A protein surface that mixes exposed hydrophobic side chains with charged ones sets a binder two tasks: covering the nonpolar atoms closely, and giving any charge it shields from water a suitable partner. The site here is such a surface on a bacterial acetyl-CoA synthetase, whose sequence below may be just one domain of the enzyme. The binder is a 113-residue nanobody.

Target sequence: MPDAEIKGVLVQEMITGGKEIILGMSRDPQFGPLLMFGLGGIYIEILKDVSFRIAPIGLNEAEEMIQEIRSFPLLKGARGERPVDINTVVDNILRLSQLVTDFPEIIEMDINPLIVFPEGGGTIALDARMTIL

Starting nanobody: DVQLQASGGGSVQAGGSLRLSCVASQNLTRFAIMGWYRQVPGSQRERVALIFKEKISYAGSVEGRFTISRDNAKNSIYLQMNNLKPEDSAVYYCRALGFKIYWGQGTQVTVSS

Predicted structure:
């Protein structure tokens, strides 16, 4: 327990240069796995700028899900910033979609924060939570 | 802040029709599943109709009689209730699932025999 706490804090403090995003899933009794995507911080907490899909989804839906949020231009780079690694975010969404489709006992999942780096840099999950029945 | 305003309730005789409206204070595209629940005193709220994009789910007791629809341009969802029965009498609540669950205030529907 102390080692996990220490490791988690240290990783978060060392991470720079990426943008914070959030991936979530909540299983709806009627429609099945509802996926959520958004930017962290004020974009989700204050602006509630999120998009949704019902899993399973394919490549086109994952790409559309990312592009639908109003803050999407920040992921393409603003004020001279490089675009983030959107392809890896797409892959992360597709893998989450497959996971929750394959394992119905997962009723909630939250990857928050998920840090996405500039193109080619991939992503790193700093925290993930899962509720299983 | 998100606000949902439900309207269109009232009294009607059995066999009649009513149309409920729910207007959101924000663009509907920020919500996933939206719909209607109803509650009689002493009971839990029960699902009536839910909509997400083109997917729709009805409670068995209302299927064929009620129709849910969504109008993004008006930030609204609707519940057309036909062939109303006394057991449809309840307070009807609009619900939207977005970042969290949002509820409107209820609108009373009373169906007399």
């Amino acid at each position: 327990m102390p080692d996990a706490e220490i490791k988690g804090v240290l990783v978060q403090e060392m991470i720079t240069g990426g943008k914070e995003i959030i991936l979530g899933m909540s299983r709806d009794p009627q429609f099945g796995p509802l996926l959520m995507f958004g930017l962290g911080g004020i974009y989700i907490e204050i602006l509630k700028d999120v998009s949704f899909r019902i899993a399973p989804i394919g490549l086109n839906e994952a790409e559309e899900m990312i592009q639908e949020i109003r803050s999407f231009p920040l992921l393409k780079g603003a004020r001279g910033e490089r675009p983030v690694d959107i392809n890896t975010v797409v892959d992360n969404i597709l893998r989450l979609s497959q996971l929750v489709t394959d394992f119905p006992e997962i009723i909630e999942m939250d990857i928050n924060p998920l840090i996405v780096f500039p193109e080619g840099g991939g992503t790193i999950a700093l925290d993930a939570r899962m509720t299983i029945l | 802040d998100v606000q949902l305003q439900a309207s269109g309730g009232g009294s009607v005789q059995a066999g009649g029709s009513l149309r409920l409206s729910c207007v959101a204070s924000q663009n509907l595209t920020r919500f996933a599943i939206m719909g209607w629940y109803r509650q009689v005193p002493g009971s839990q709220r029960e699902r009536v109709a839910l909509i997400f994009k083109e997917k729709i789910s009805y409670a068995g007791s209302v299927e064929g009689r009620f129709t849910i629809s969504r109008d993004n341009a008006k930030n609204s969802i609707y519940l057309q209730m036909n062939n109303l029965k006394p057991e449809d009498s309840a307070v009807y609540y609009c619900r939207a699932l977005g970042f969290k669950i949002y509820w409107g205030q209820g609108t009373q529907v009373t169906v007399s025999s």

Every structure described here, and every gain, loss or tie, is computed rather than measured. Residues are numbered sequentially along each chain, not by an antibody scheme, and changes are always in the binder.

At the start, binder A32 and I33 (CDR1), L50 and F52 (CDR2) and L97 (CDR3) together cover a patch made of target F31, L34, F52 and I54. Binder F99 reaches toward the helix carrying target I44, while binder R47 and S57 hydrogen-bond to target Q30. Each variant is compared with the baseline, the best design so far, which is initially this nanobody.

The first variant, I51→R + G98→T, scores far below the baseline. Binder I51 in CDR2 only grazes target F31, as G98 in CDR3 does target F52, yet the model cannot place the variant reliably. Position 51 usually points into a nanobody's core, and glycine permits unusual backbone angles, so either change may distort the binding loops.

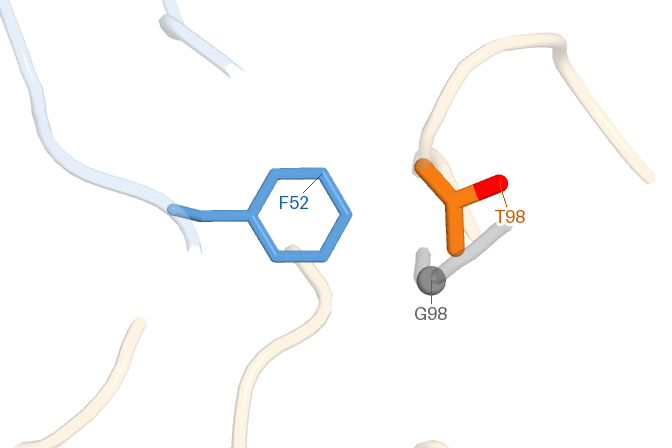
G98→T is shown near target F52, with the old residue in gray, the new side chain in orange and the target's residues in blue. Here and below, any dashes link polar atoms that lie close in one sampled model; only those that persist from model to model count as bonds in the text.

A32→V + F52→D is computed to be strongly unfavorable. In the baseline, binder F52 nestles among target F31, L34, F52 and I54, with binder A32 against target L34 and F52. The variant has no dependable bound structure. Burying a carboxylate in that oily patch is a likely cost, though the bulkier valine may contribute.

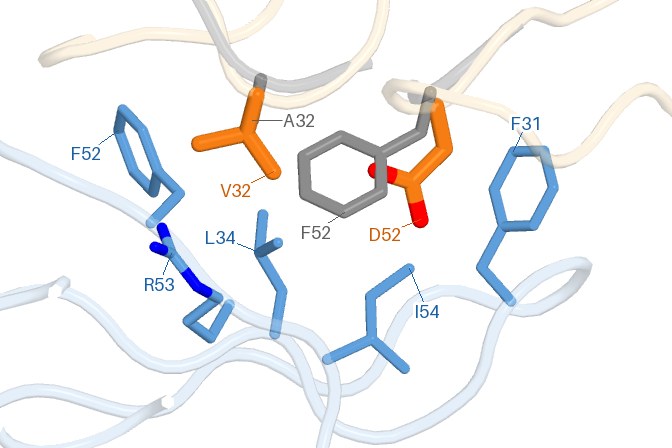
F52→D + A32→V is overlaid on the earlier design's pose, with target F31, L34, F52, R53 and I54.

With I33→W + L50→S, the nanobody comes out far behind in the prediction. Both original side chains lean on target F31, with I33 also meeting target D28 and L50 meeting target Q30. The variant's placement is uncertain, but tryptophan could crowd this spot, and serine could leave the target's ring partly uncovered.

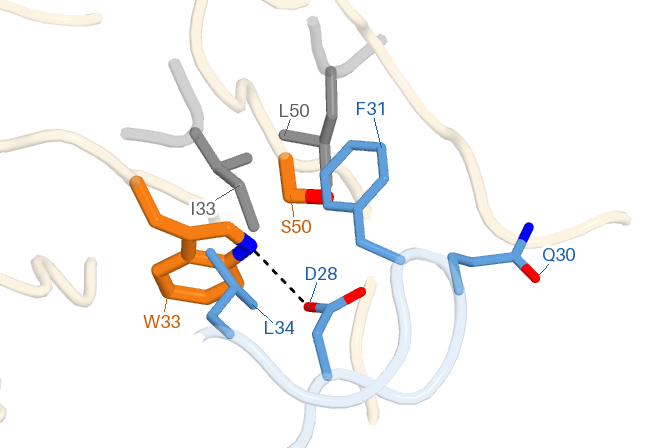
I33→W + L50→S appears with target D28, Q30, F31 and L34.

I33→L + F52→V is much less likely to bind, by the model. It alters the contact with target D28 and F31 along with the ring in the hydrophobic patch, and no convincing complex emerges. Both replacements are nonpolar, which suggests that hydrophobicity alone is insufficient: valine lacks the reach of phenylalanine, and leucine branches differently from isoleucine.

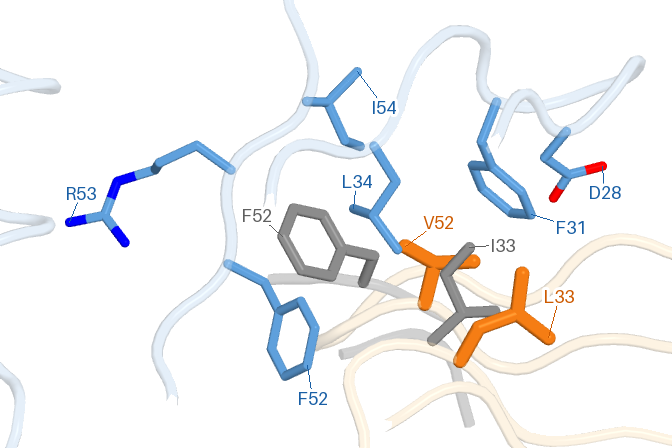
F52→V + I33→L is drawn beside target D28, F31, L34, F52, R53 and I54.

Next, I51→P + F99→M scores far below the baseline. Binder F99 originally rests on target I44 and K48, whereas I51 hardly meets the target. The variant cannot be positioned with confidence. Proline may disrupt the strand leading into CDR2, or flexible methionine may substitute poorly for a flat ring.

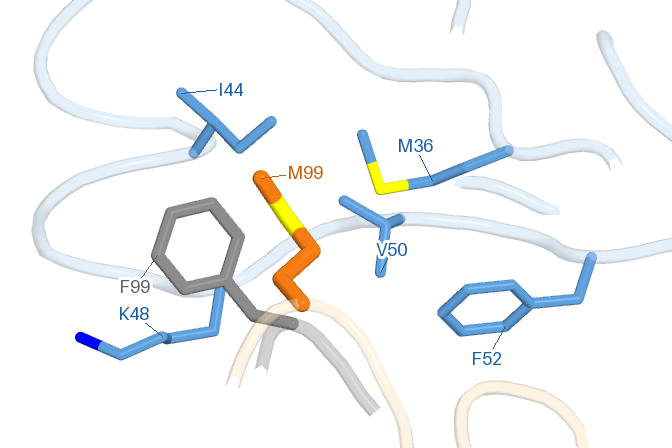
F99→M is superimposed on the earlier design's pose, with target M36, I44, K48, V50 and F52.

The single change T29→V is computed to be highly unfavorable. This CDR1 threonine has no persistent contact with the target, so contacts do not explain why the model loses a reliable pose. Valine is nearly the same shape but has no hydroxyl, hinting that this group helps organize the loop.

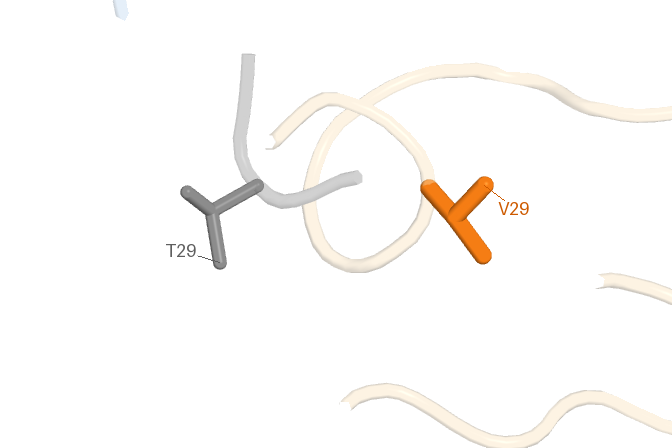
T29→V is laid onto the earlier design's pose, with no target residue near enough to draw.

A32→I + I56→M comes out far behind in the prediction. Binder A32 sits against target L34 and F52, while I56 in CDR2 just brushes target F31. The new contacts are unknown because the complex is poorly defined. Isoleucine may be too large for the alanine's place, although an effect of the methionine cannot be excluded.

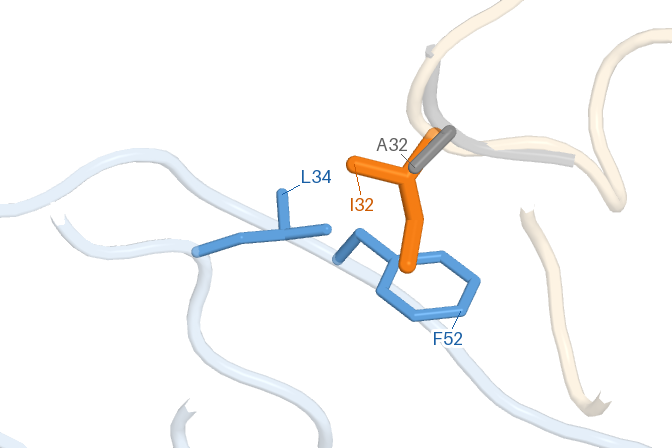
A32→I is placed on the earlier design's pose next to target L34 and F52.

L97→K + F99→W, both in CDR3, scores above the baseline. Position 97 trades a nonpolar contact with target L34 for a salt bridge to target D28. At position 99, the larger ring keeps target I44, leaves K48, and reaches target I22 and M36. Charge pairing and broader hydrophobic coverage are both plausible reasons for the gain. The two changes are carried forward in the new baseline.

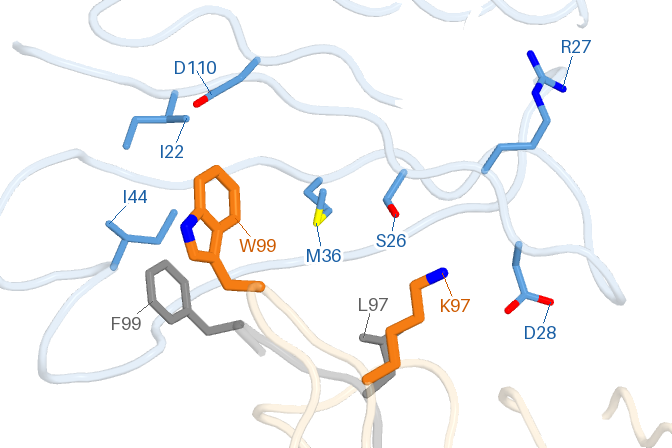
F99→W + L97→K is shown among target I22, S26, R27, D28, M36, I44 and D110.

On that background, R30→I + A32→R is much less likely to bind, by the model. Binder R30 lies against target L47 and K48 and hydrogen-bonds to the L47 backbone. Isoleucine removes a positive charge near target R70 but holds no lasting contact. Binder R32 keeps target F52 and bonds to the backbone of target K48, but loses L34. New contacts from binder F31 to target E68 and binder I33 to target L34 apparently do not compensate.

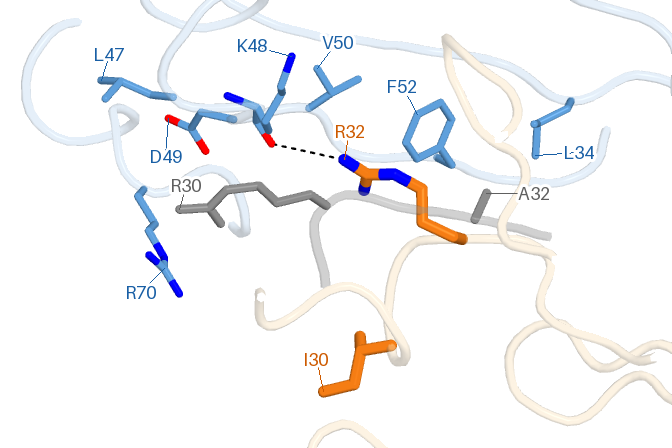
A32→R + R30→I appears with target L34, L47, K48, D49, V50, F52 and R70.

F31→Q + F52→Y is computed to be very unfavorable. In CDR1, glutamine lies against target S51 and F52, where the old ring made only a glancing contact. The tyrosine keeps target F31 and I54 but loses target L34 and F52, perhaps because its hydroxyl is hard to accommodate. Binder K97 gains a hydrogen bond to the backbone of target R27, while binder R30 and A32 lose contacts, so the effects spread beyond the two changes.

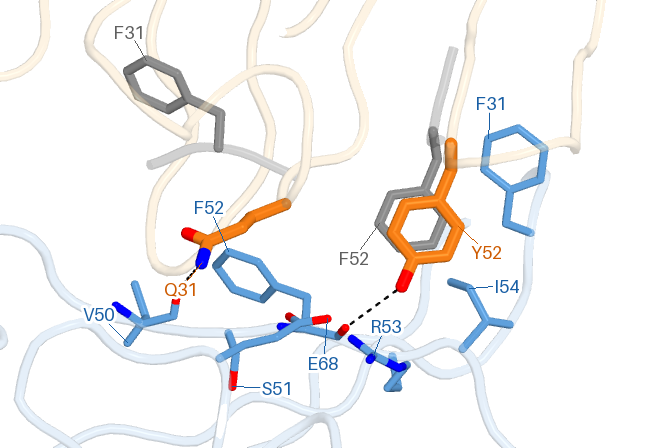
F52→Y + F31→Q is drawn with target F31, V50, S51, F52, R53, I54 and E68.

The CDR2 pair K53→R + S57→D comes out ahead in the prediction. Like the lysine before it, binder R53 sits near the positive charge of target R53, but it also lies against that side chain and forms a salt bridge with target E68. Binder D57 touches target Q30 and F31, although the hydrogen bonds to Q30 from binder S57 and R47 are gone. Either change could account for the gain, and both join the baseline.

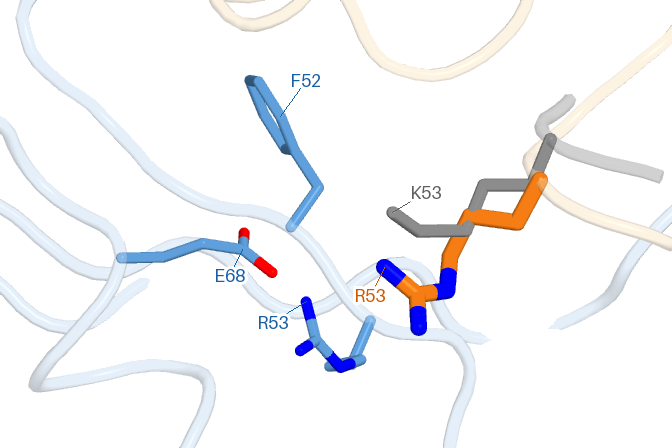
K53→R is shown beside target F52, R53 and E68.

R53→Q scores about level with this baseline. Glutamine only skims target F52 and R53, giving up both the salt bridge to target E68 and the repulsion from target R53, effects that may cancel. Elsewhere, binder D1 pairs with target K48 and binder D57 leaves target F31. The bridge from position 53 therefore seems dispensable, but the baseline keeps its arginine.

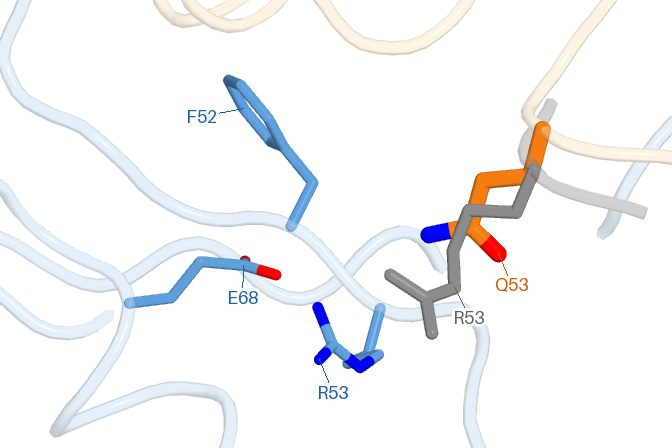
R53→Q is shown with target F52, R53 and E68.

Y102→F in CDR3 is computed to be roughly neutral. The tyrosine has only a marginal contact with target K48, and phenylalanine has none that persists. Binder W99 also slips off target I44. The hydroxyl appears to matter little in this pose, and Y102 stays.

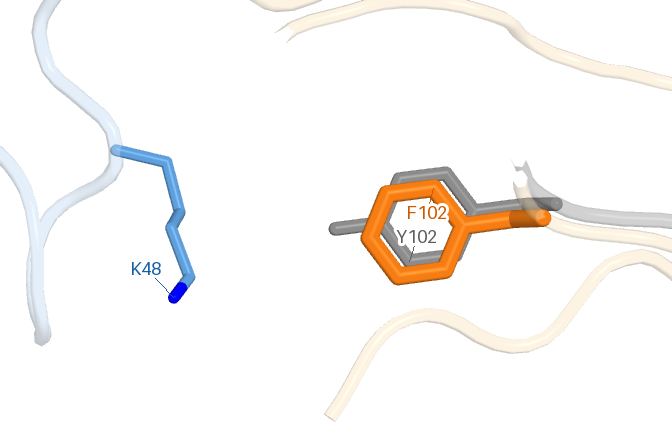
Y102→F is drawn near target K48.

Restoring two starting residues, D57→S + K97→L, scores far below the baseline. Serine regains its hydrogen bond to target Q30, leucine returns to target L34, and binder W99 picks up target K48, but the salt bridge to target D28 disappears. That bridge is a reasonable suspect, since it accompanied an earlier gain, though this pair cannot separate its role from that of D57. The baseline retains D57 and K97.

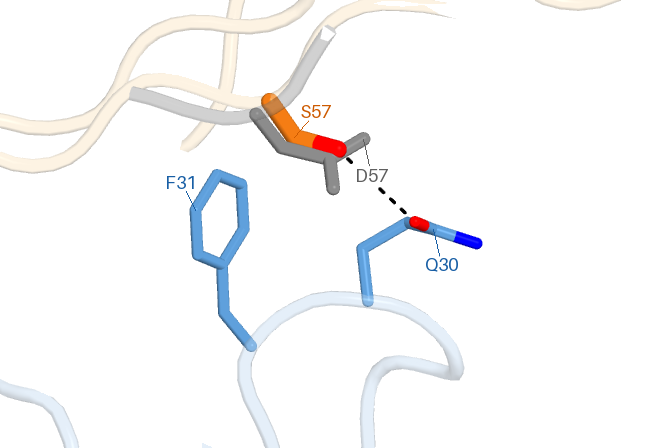
D57→S appears alongside target Q30 and F31.

T29→D + A32→K is far less likely to bind, by the model. Position 29 merely grazes target V50 before and after. Lysine at 32 keeps target F52 but loses L34, as arginine did. Binder R30 loses its hydrogen bond to target L47, binder W99 trades target I44 for G24, and binder F31 gains target F52 and E68. A long, charged side chain may fit poorly at 32, but replacing T29 was already costly on its own.

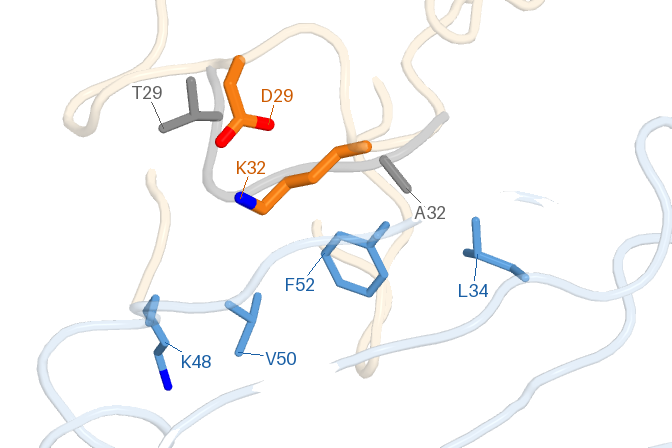
A32→K + T29→D is shown with target L34, K48, V50 and F52.

F31→I is computed to be favorable. Where the binder's phenylalanine scarcely reached target F52, isoleucine settles against target L47, and the nanobody shifts on the surface. Binder I33 takes over the contact with target L34 from binder A32. Binder R30 gives up its hydrogen bond to the backbone of target L47 and moves away from the like charge of target R70. The gain belongs to this one change, and may reflect both the new hydrophobic contact and the relieved repulsion. I31 is kept.

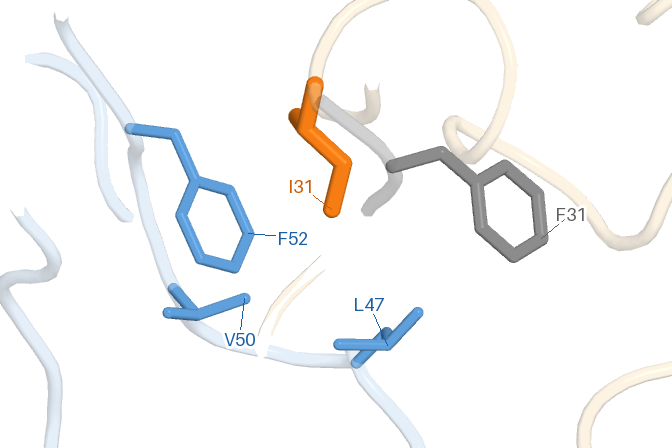
F31→I is drawn with target L47, V50 and F52.

The best design overall is thus F31→I + K53→R + S57→D + L97→K + F99→W. It scores far above the starting nanobody, and its interface is predicted with confidence.

Final nanobody: DVQLQASGGGSVQAGGSLRLSCVASQNLTRIAIMGWYRQVPGSQRERVALIFREKIDYAGSVEGRFTISRDNAKNSIYLQMNNLKPEDSAVYYCRAKGWKIYWGQGTQVTVSS

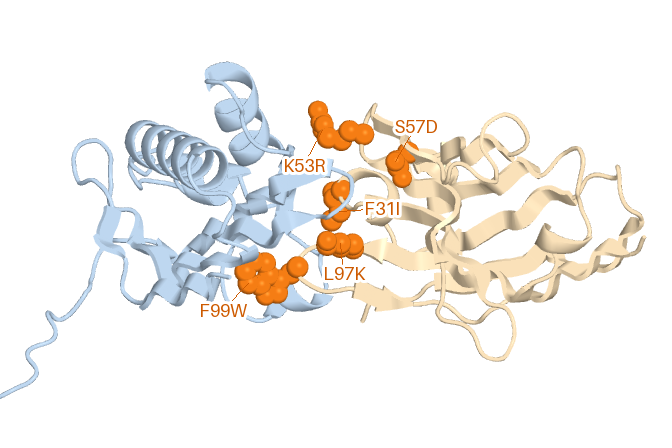
The whole final complex shows the target in pale blue and the binder in pale orange, with side chains that differ from the start as orange spheres.

For this target, the predictions favor a closely fitted hydrophobic center. Binder F52 supplies a plain aromatic ring against target F31, L34, F52, R53 and I54, while aliphatic I33 and L50 help enclose target F31. Two further hydrophobic contacts extend that center: a large ring at binder position 99 over target G24, M36 and I44, and a branched aliphatic residue at binder position 31, which joins binder V2, L28 and Y102 around target L47.

Around these, the predictions favor complementary charges. Binder K97 pairs with target D28, and in the final pose binder R30 pairs with target E68. Binder D57 sits by target Q30 and F31, and binder position 53 accepts arginine or glutamine about equally. The support for D57, K97 and W99 comes only from paired changes.

The model disfavors variants that enlarge binder A32, replace binder F52 with a smaller, charged or hydroxyl-bearing side chain, or disturb binder I33, L50, I51 or G98, although each of those changes came with a partner. It also favors leaving binder T29 alone, even though that residue hardly touches the target.